# Fitting a minibinder to a Serratia response regulator

A tryptophan sits on a loop near the end of the target chain, part of a site that also holds helical leucines and arginines. The target is a response regulator transcription factor from Serratia, possibly just one domain of it.

Target sequence: MLLPNHTATNTRDQEPTRPPLLPPQLSARLTPTERIIMQALLSGQELTAIAWKLHRDIRTISSHKQRAMARLALTSNAMLYALGALLGPPLPAEIAARRQLLAPRERLVLNALLNGHCVTDIAHQQRRSVKTVSYQKRQLMQKLGLKSEVGLFALEPQQARALMADWSGWSEPAIAG

Starting binder: MTQDERDDLILAEAERINRGYAAVLASVQRERIAAGLSPDFDAADLKRIEREFPNGLKLFIRSLLAVREVRERRAAQ

Predicted complex (target, then binder):
Amino acid sequence: MLLPNHTATNTRDQEPTRPPLLPPQLSARLTPTERIIMQALLSGQELTAIAWKLHRDIRTISSHKQRAMARLALTSNAMLYALGALLGPPLPAEIAARRQLLAPRERLVLNALLNGHCVTDIAHQQRRSVKTVSYQKRQLMQKLGLKSEVGLFALEPQQARALMADWSGWSEPAIAG
Amino acid sequence: MTQDERDDLILAEAERINRGYAAVLASVQRERIAAGLSPDFDAADLKRIEREFPNGLKLFIRSLLAVREVRERRAAQ
Repeated sequence: MLLPNHTATNTRDQEPTRPPLLPPQLSARLTPTERIIMQALLSGQELTAIAWKLHRDIRTISSHKQRAMARLALTSNAMLYALGALLGPPLPAEIAARRQLLAPRERLVLNALLNGHCVTDIAHQQRRSVKTVSYQKRQLMQKLGLKSEVGLFALEPQQARALMADWSGWSEPAIAG
Repeated sequence: MTQDERDDLILAEAERINRGYAAVLASVQRERIAAGLSPDFDAADLKRIEREFPNGLKLFIRSLLAVREVRERRAAQ
């Protein structure tokens, strides 16, 4: 028995999940090519996948990414991933519940990633090899069923917000005066 | 002041920032289009936008995220 269609409200085949859209005020700061790349990155796509889909050299895609990030004042990949998580939908509760399945070391790696540290920083801080931390990151992502670092930040929207607030220097609006 | 009253102030400030920032961007784009140029900003345009609305980019991003937080808070009540 075939499973022929994934139709619900769509007229043909199941439409792919749309990535988060940049607000017009941010999109206006980017060239058309930079918009395509940034929207893909914010939805959790990797540079290699983007380069393949656009039939472009990965160095060219990386250059566009760097330029787009500068135009949006995003100074780290963690900020990019946090923004993507905050612009997108929340994760289903059952995925968030899978955190209980993580080993203690995997939880430490997850918490460090959510604080904006990269694998190299985590390896240094924990006095472990980069290979060990990379493996732990891969394992925790597999246990959570997550395919991207945007998904990791979506587990803890309050932490993603804190990272973005620290970057921006934002405080709650003062009453005029 | 209640949290709901504080959230109303946050939303009002965010709307003010959003409109102000959008207006500066639109003004620069109109001048470019009138000059026969692409609507895409160049580096000088981005510097001009920052001068006309200091910290506008970061304020806009903060206001966007603050609005989302208010909406999440109210949905949880």

The binder has 77 residues in three helices. Each mutant is built on, and compared with, the current lead, meaning the best design so far. All structures and effects here come from computation, not experiment.

## 1. I10E, D40M, R62Q, R68Y

In the binder, I10 has no steady contact, loop residue D40 touches target P32 and pairs with R35, and R62 rests on target W170. Binder R68 hydrogen bonds to the target backbone at L86 and G88.

The computed effect on binding is strongly negative, with no reliable pose. Losing those polar links may matter, but no single substitution can be blamed.

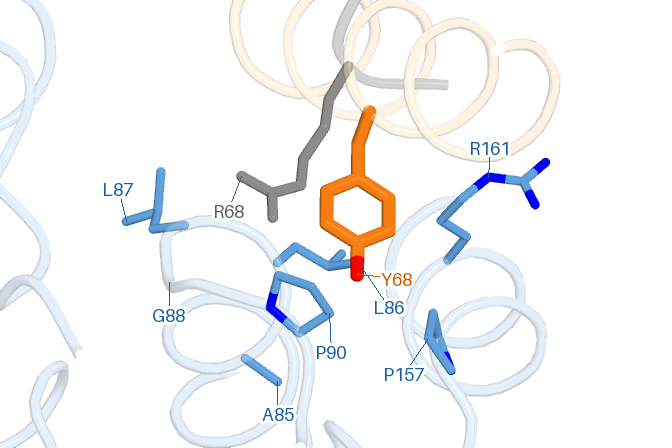
R68Y near target L86, G88 and R161, with the old side chain gray, the new one orange and target residues blue. Here and below, any dashes link polar atoms that lie close in one sampled model; the description keeps to bonds found in a majority of the models.

## 2. I10V, I61L, R62L, L64I

Binder I10 is off the interface. On helix 3, I61 touches target L26 and W167, R62 meets W170, and L64 lies against P23 and L87.

Make these substitutions and predicted binding drops sharply. L61 keeps its partners and L62 adds target A165, but I64 only grazes P23 and L87. Isoleucine's earlier branch may fit poorly there, though it is not tested alone.

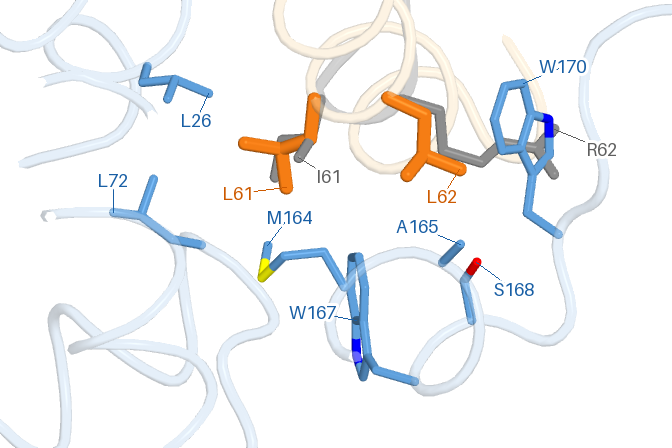
I61L and R62L beside target L26, A165, W167 and W170.

## 3. L25V

Binder L25, on helix 1, leans on target Q25.

With valine in place, the binder is expected to bind worse. V25 merely brushes target Q25 and A28, suggesting it is too short. New contacts elsewhere do not compensate.

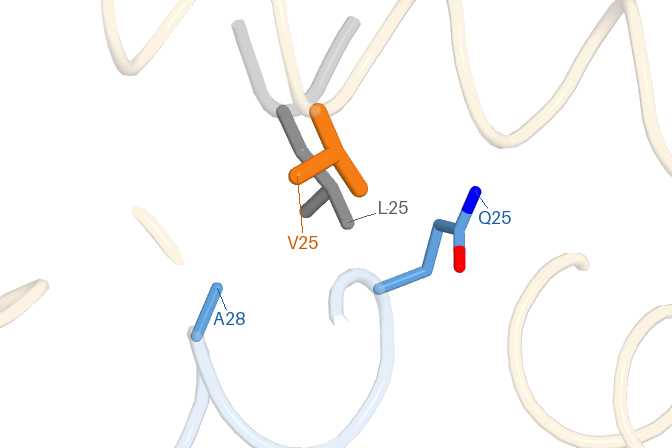
L25V beside target Q25 and A28.

## 4. L64K

Binder L64 covers a nonpolar spot formed by target P23 and L87.

Lysine appears to impair predicted binding severely, and no dependable pose emerges. Burying a charge against proline and leucine is probably costly.

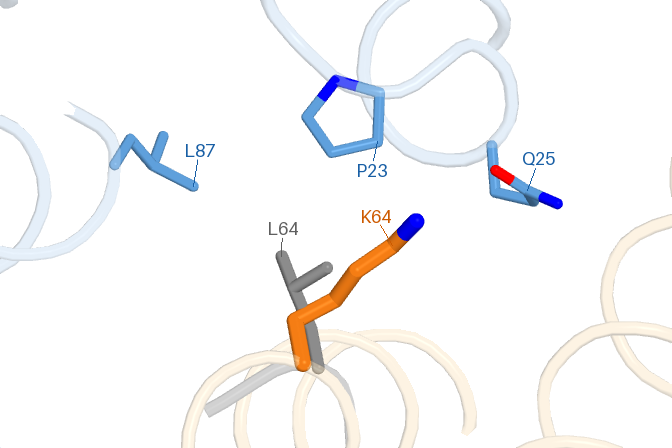
L64K laid onto the earlier pose, near target P23, Q25 and L87.

## 5. L64R

Arginine now replaces the same leucine, which touches target P23 and L87.

Against the current lead, the computed effect on binding is negative. In a different pose, R64 hydrogen bonds to the target backbone at L86, L87 and G88. Those bonds may partly repay the loss of leucine's nonpolar fit.

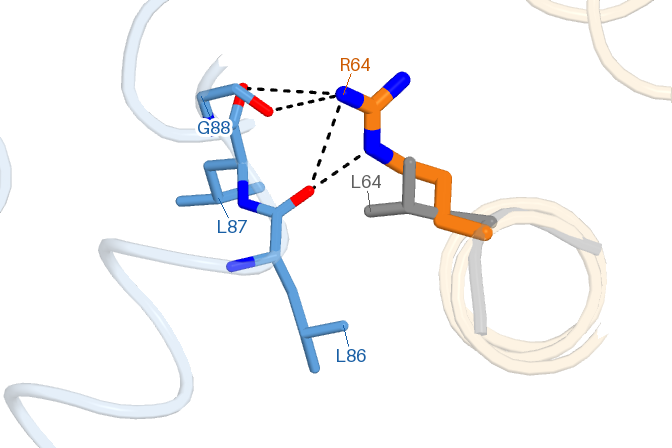
L64R near target L86, L87 and G88, with the old binder laid onto the new pose.

## 6. R62M

Binder R62, on helix 3, lies against target W170.

Swap in methionine and predicted binding goes up. M62 keeps W170 and adds target M164, A165 and S168. A flexible, uncharged chain likely settles better into this largely nonpolar patch. This mutant becomes the current lead.

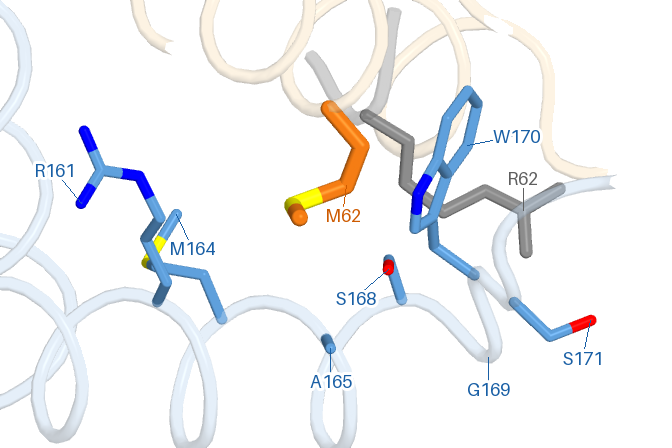
R62M among target M164, A165, S168 and W170.

## 7. L46W

Binder L46, on helix 2, touches target R29 and R71.

With tryptophan here, the modelled binder binds much worse. W46 meets target A28 and R29, while binder D40 loses its salt bridge to R35 and F41 leaves A28. In this setting, the large ring may displace the neighboring loop.

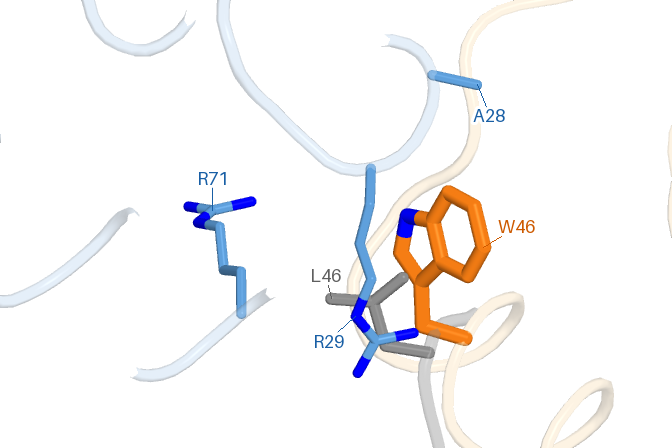
L46W near target A28, R29 and R71.

## 8. K58R, I61V, L65F, E72Q

All sit on helix 3. Binder K58 hydrogen bonds to the backbone of target W167, I61 touches L26 and W167, L65 touches L86 and M164, and E72 pairs with R161.

The set appears to impair predicted binding. R58 loses the hydrogen bond and Q72 the salt bridge, either of which could contribute. V61 keeps its partners, and F65 trades target M164 for L83 and L87.

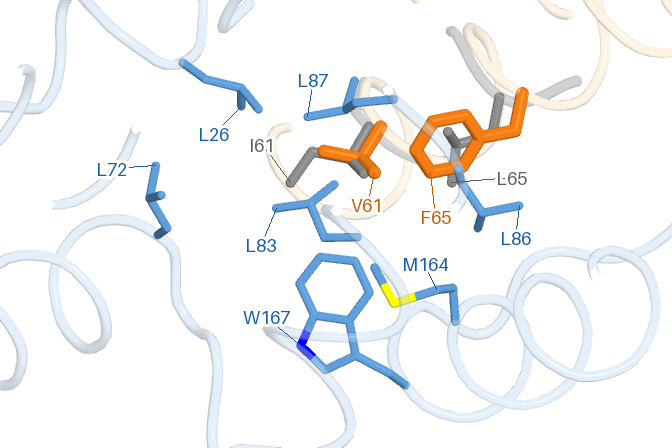
L65F and I61V near target L26, L83, L86, L87 and W167.

## 9. M1H, L9E, I17Y, R68H

Binder M1 and L9 have no steady contacts in the current lead. I17 touches target W170, and R68 bonds to the target backbone at L86 and L87.

The computed effect on binding is strongly negative, and no convincing pose is found. Histidine may be too short for those backbone bonds, but the cause remains open.

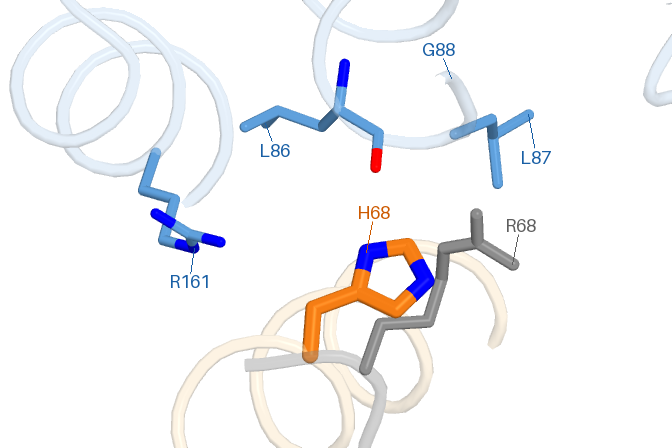
R68H laid onto the earlier pose, near target L86, L87, G88 and R161.

## 10. R19A, L46W, R48Q, L57Y

Binder R19 and R48 make no steady contact. L46 touches target R29 and R71, and L57, on helix 3, touches R29 and L72.

Make all four and predicted binding rises, giving a new lead. The pose shifts. Y57 adds target L26 and W170 and bonds to the backbone of L72, while W46 meets A28 and R29. Since L46W alone was unfavorable, its companions presumably accommodate or outweigh it, perhaps through the broader ring at 57.

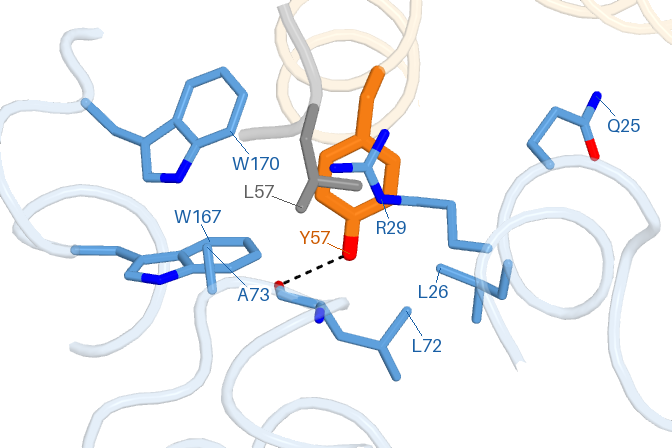
L57Y among target L26, R29, L72 and W170.

## 11. D40H, K58R, F60Y, E72A

Binder D40 and E72 form salt bridges with target R35 and R161. K58 rests on target W170, and F60 on P23, Q25 and L26.

This mutant is expected to bind far worse, and it has no trustworthy pose. Removing both acids could be responsible, as could adding a hydroxyl to the closely packed F60.

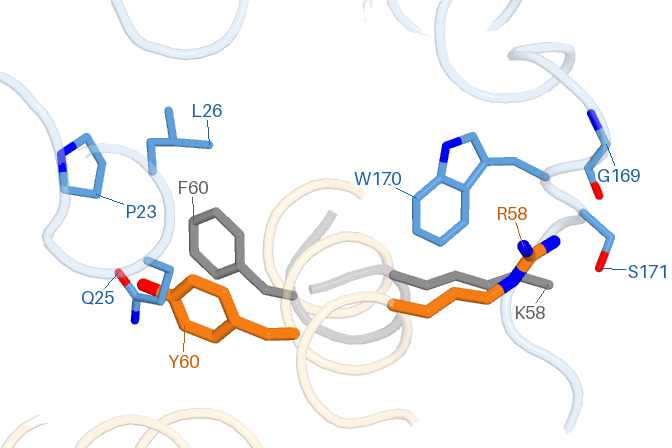
F60Y and K58R laid onto the earlier pose, near target P23, Q25, L26 and W170.

## 12. N18Q

Binder N18, on helix 1, hydrogen bonds to target Q25, including through the backbone.

Glutamine appears to impair predicted binding greatly. Q18 has no steady contact, and the shifted pose pulls binder L64 off target L87. The extra carbon may spoil the bonding geometry in this particular design.

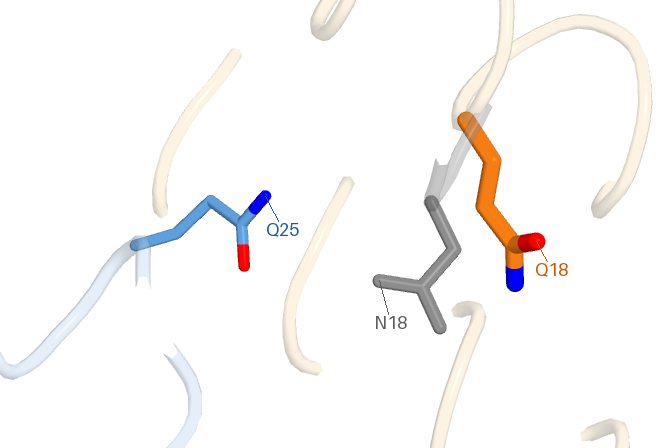
N18Q near target Q25.

## 13. A76K

Binder A76, at the end of helix 3, has no steady target contact.

The computed effect on binding is flat. K76 finds no partner either, which likely explains the indifference. The current lead stays.

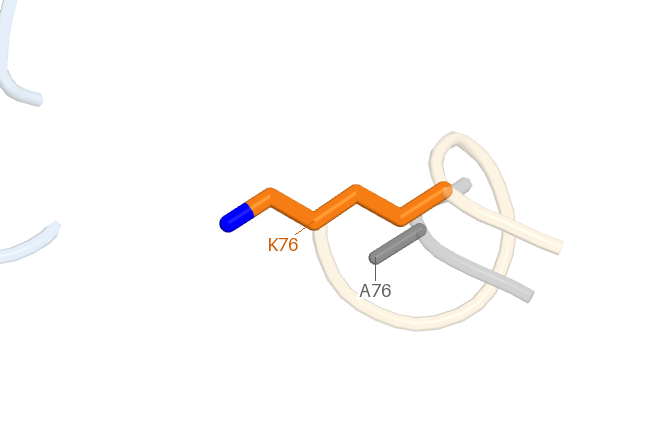
A76K, with no target residue close enough to draw.

## 14. N18M, Y57H, M62R, R68S

Binder N18 bonds to target Q25, and Y57 touches L26, R29, L72 and W170. M62 now lacks a steady contact, while R68 bonds to the target backbone at L86 and G88 and lies against R161.

Make these substitutions and predicted binding stays about level, so none is kept. In a shifted pose, M18 retains a backbone bond to target Q25, H57 bonds to R29 and L72, and S68 bonds to R161. R62 has no steady partner. Gains and losses may cancel.

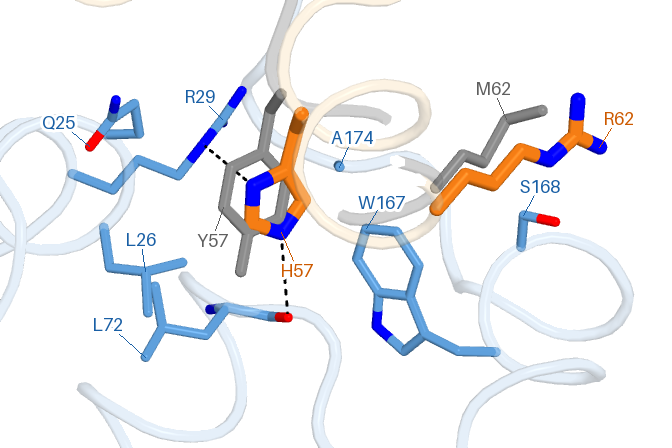
Y57H and M62R near target R29, L72, W167 and S168.

## 15. N18Q, A23E, Y57F, R68S

Binder N18 bonds to target Q25, and A23 is off the interface. Y57 bonds to the backbone of target L72, and R68 to that of L86 and G88.

With these in place, the modelled binder binds better and becomes the current lead. F57 gives up the hydrogen bond but nestles among target L26, R29, L72 and W167. S68 bonds to target R161, plausibly relieving repulsion between arginines. Q18, unfavorable alone, here keeps a backbone bond to Q25, and E23 has no steady contact. Credit belongs to the combination.

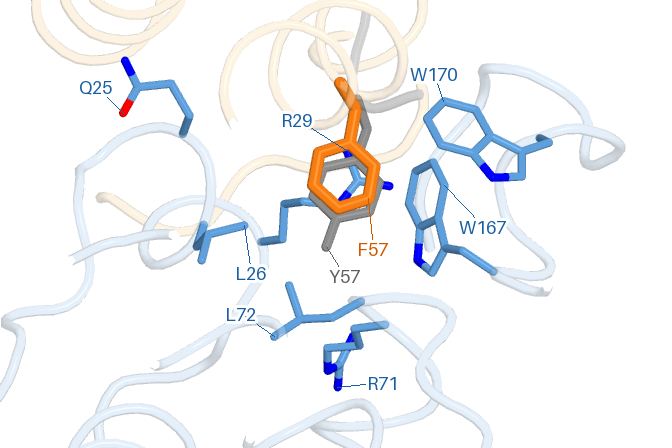
Y57F among target L26, R29, L72 and W167.

## 16. E72D

Binder E72 forms a salt bridge with target R161.

Aspartate appears to leave predicted binding about unchanged, and the current lead stays. D72 keeps the bridge and touches target P157, suggesting that charge matters more than length.

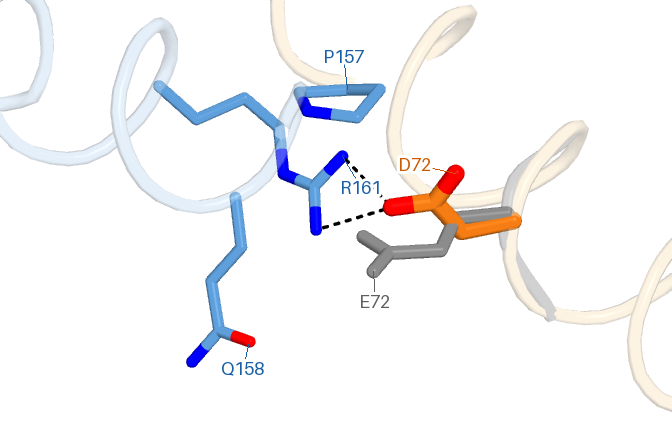
E72D beside target P157, Q158 and R161.

## What this target wants

The best design is mutant 15, predicted to bind far better than the start. It carries N18Q, R19A, A23E, L46W, R48Q, L57F, R62M and R68S.

Final binder: MTQDERDDLILAEAERIQAGYAEVLASVQRERIAAGLSPDFDAADWKQIEREFPNGFKLFIMSLLAVSEVRERRAAQ

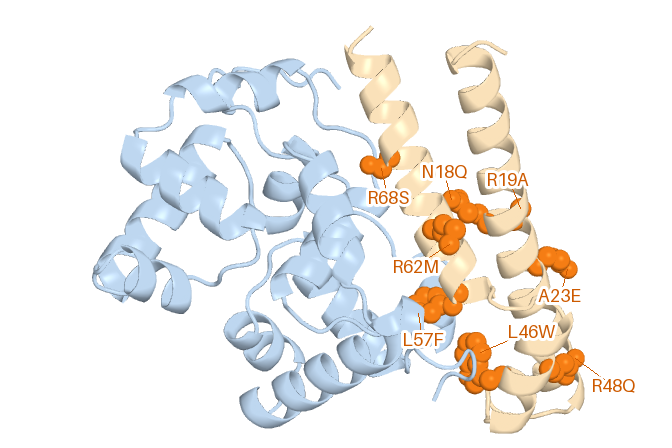
The final complex, with the target pale blue, the binder pale orange and changed side chains as orange spheres.

The predictions favor a nonpolar face on binder helix 3. F57 and F60 cover the area around target L26, I61 and M62 meet W170, and L64 and L65 cover L87 and L86. Target R161 suits an acid at binder position 72 and, in combination, a small hydrogen-bonding serine at 68. On helix 1, binder residue 18 bonds to target Q25, and leucine at 25 is preferred to valine.

The predictions argue against a positive charge at binder position 64, and hint against removing the acid at 72. They also call for caution with L46W and N18Q: each sharply lowers predicted binding alone, yet both belong to the best design alongside other substitutions.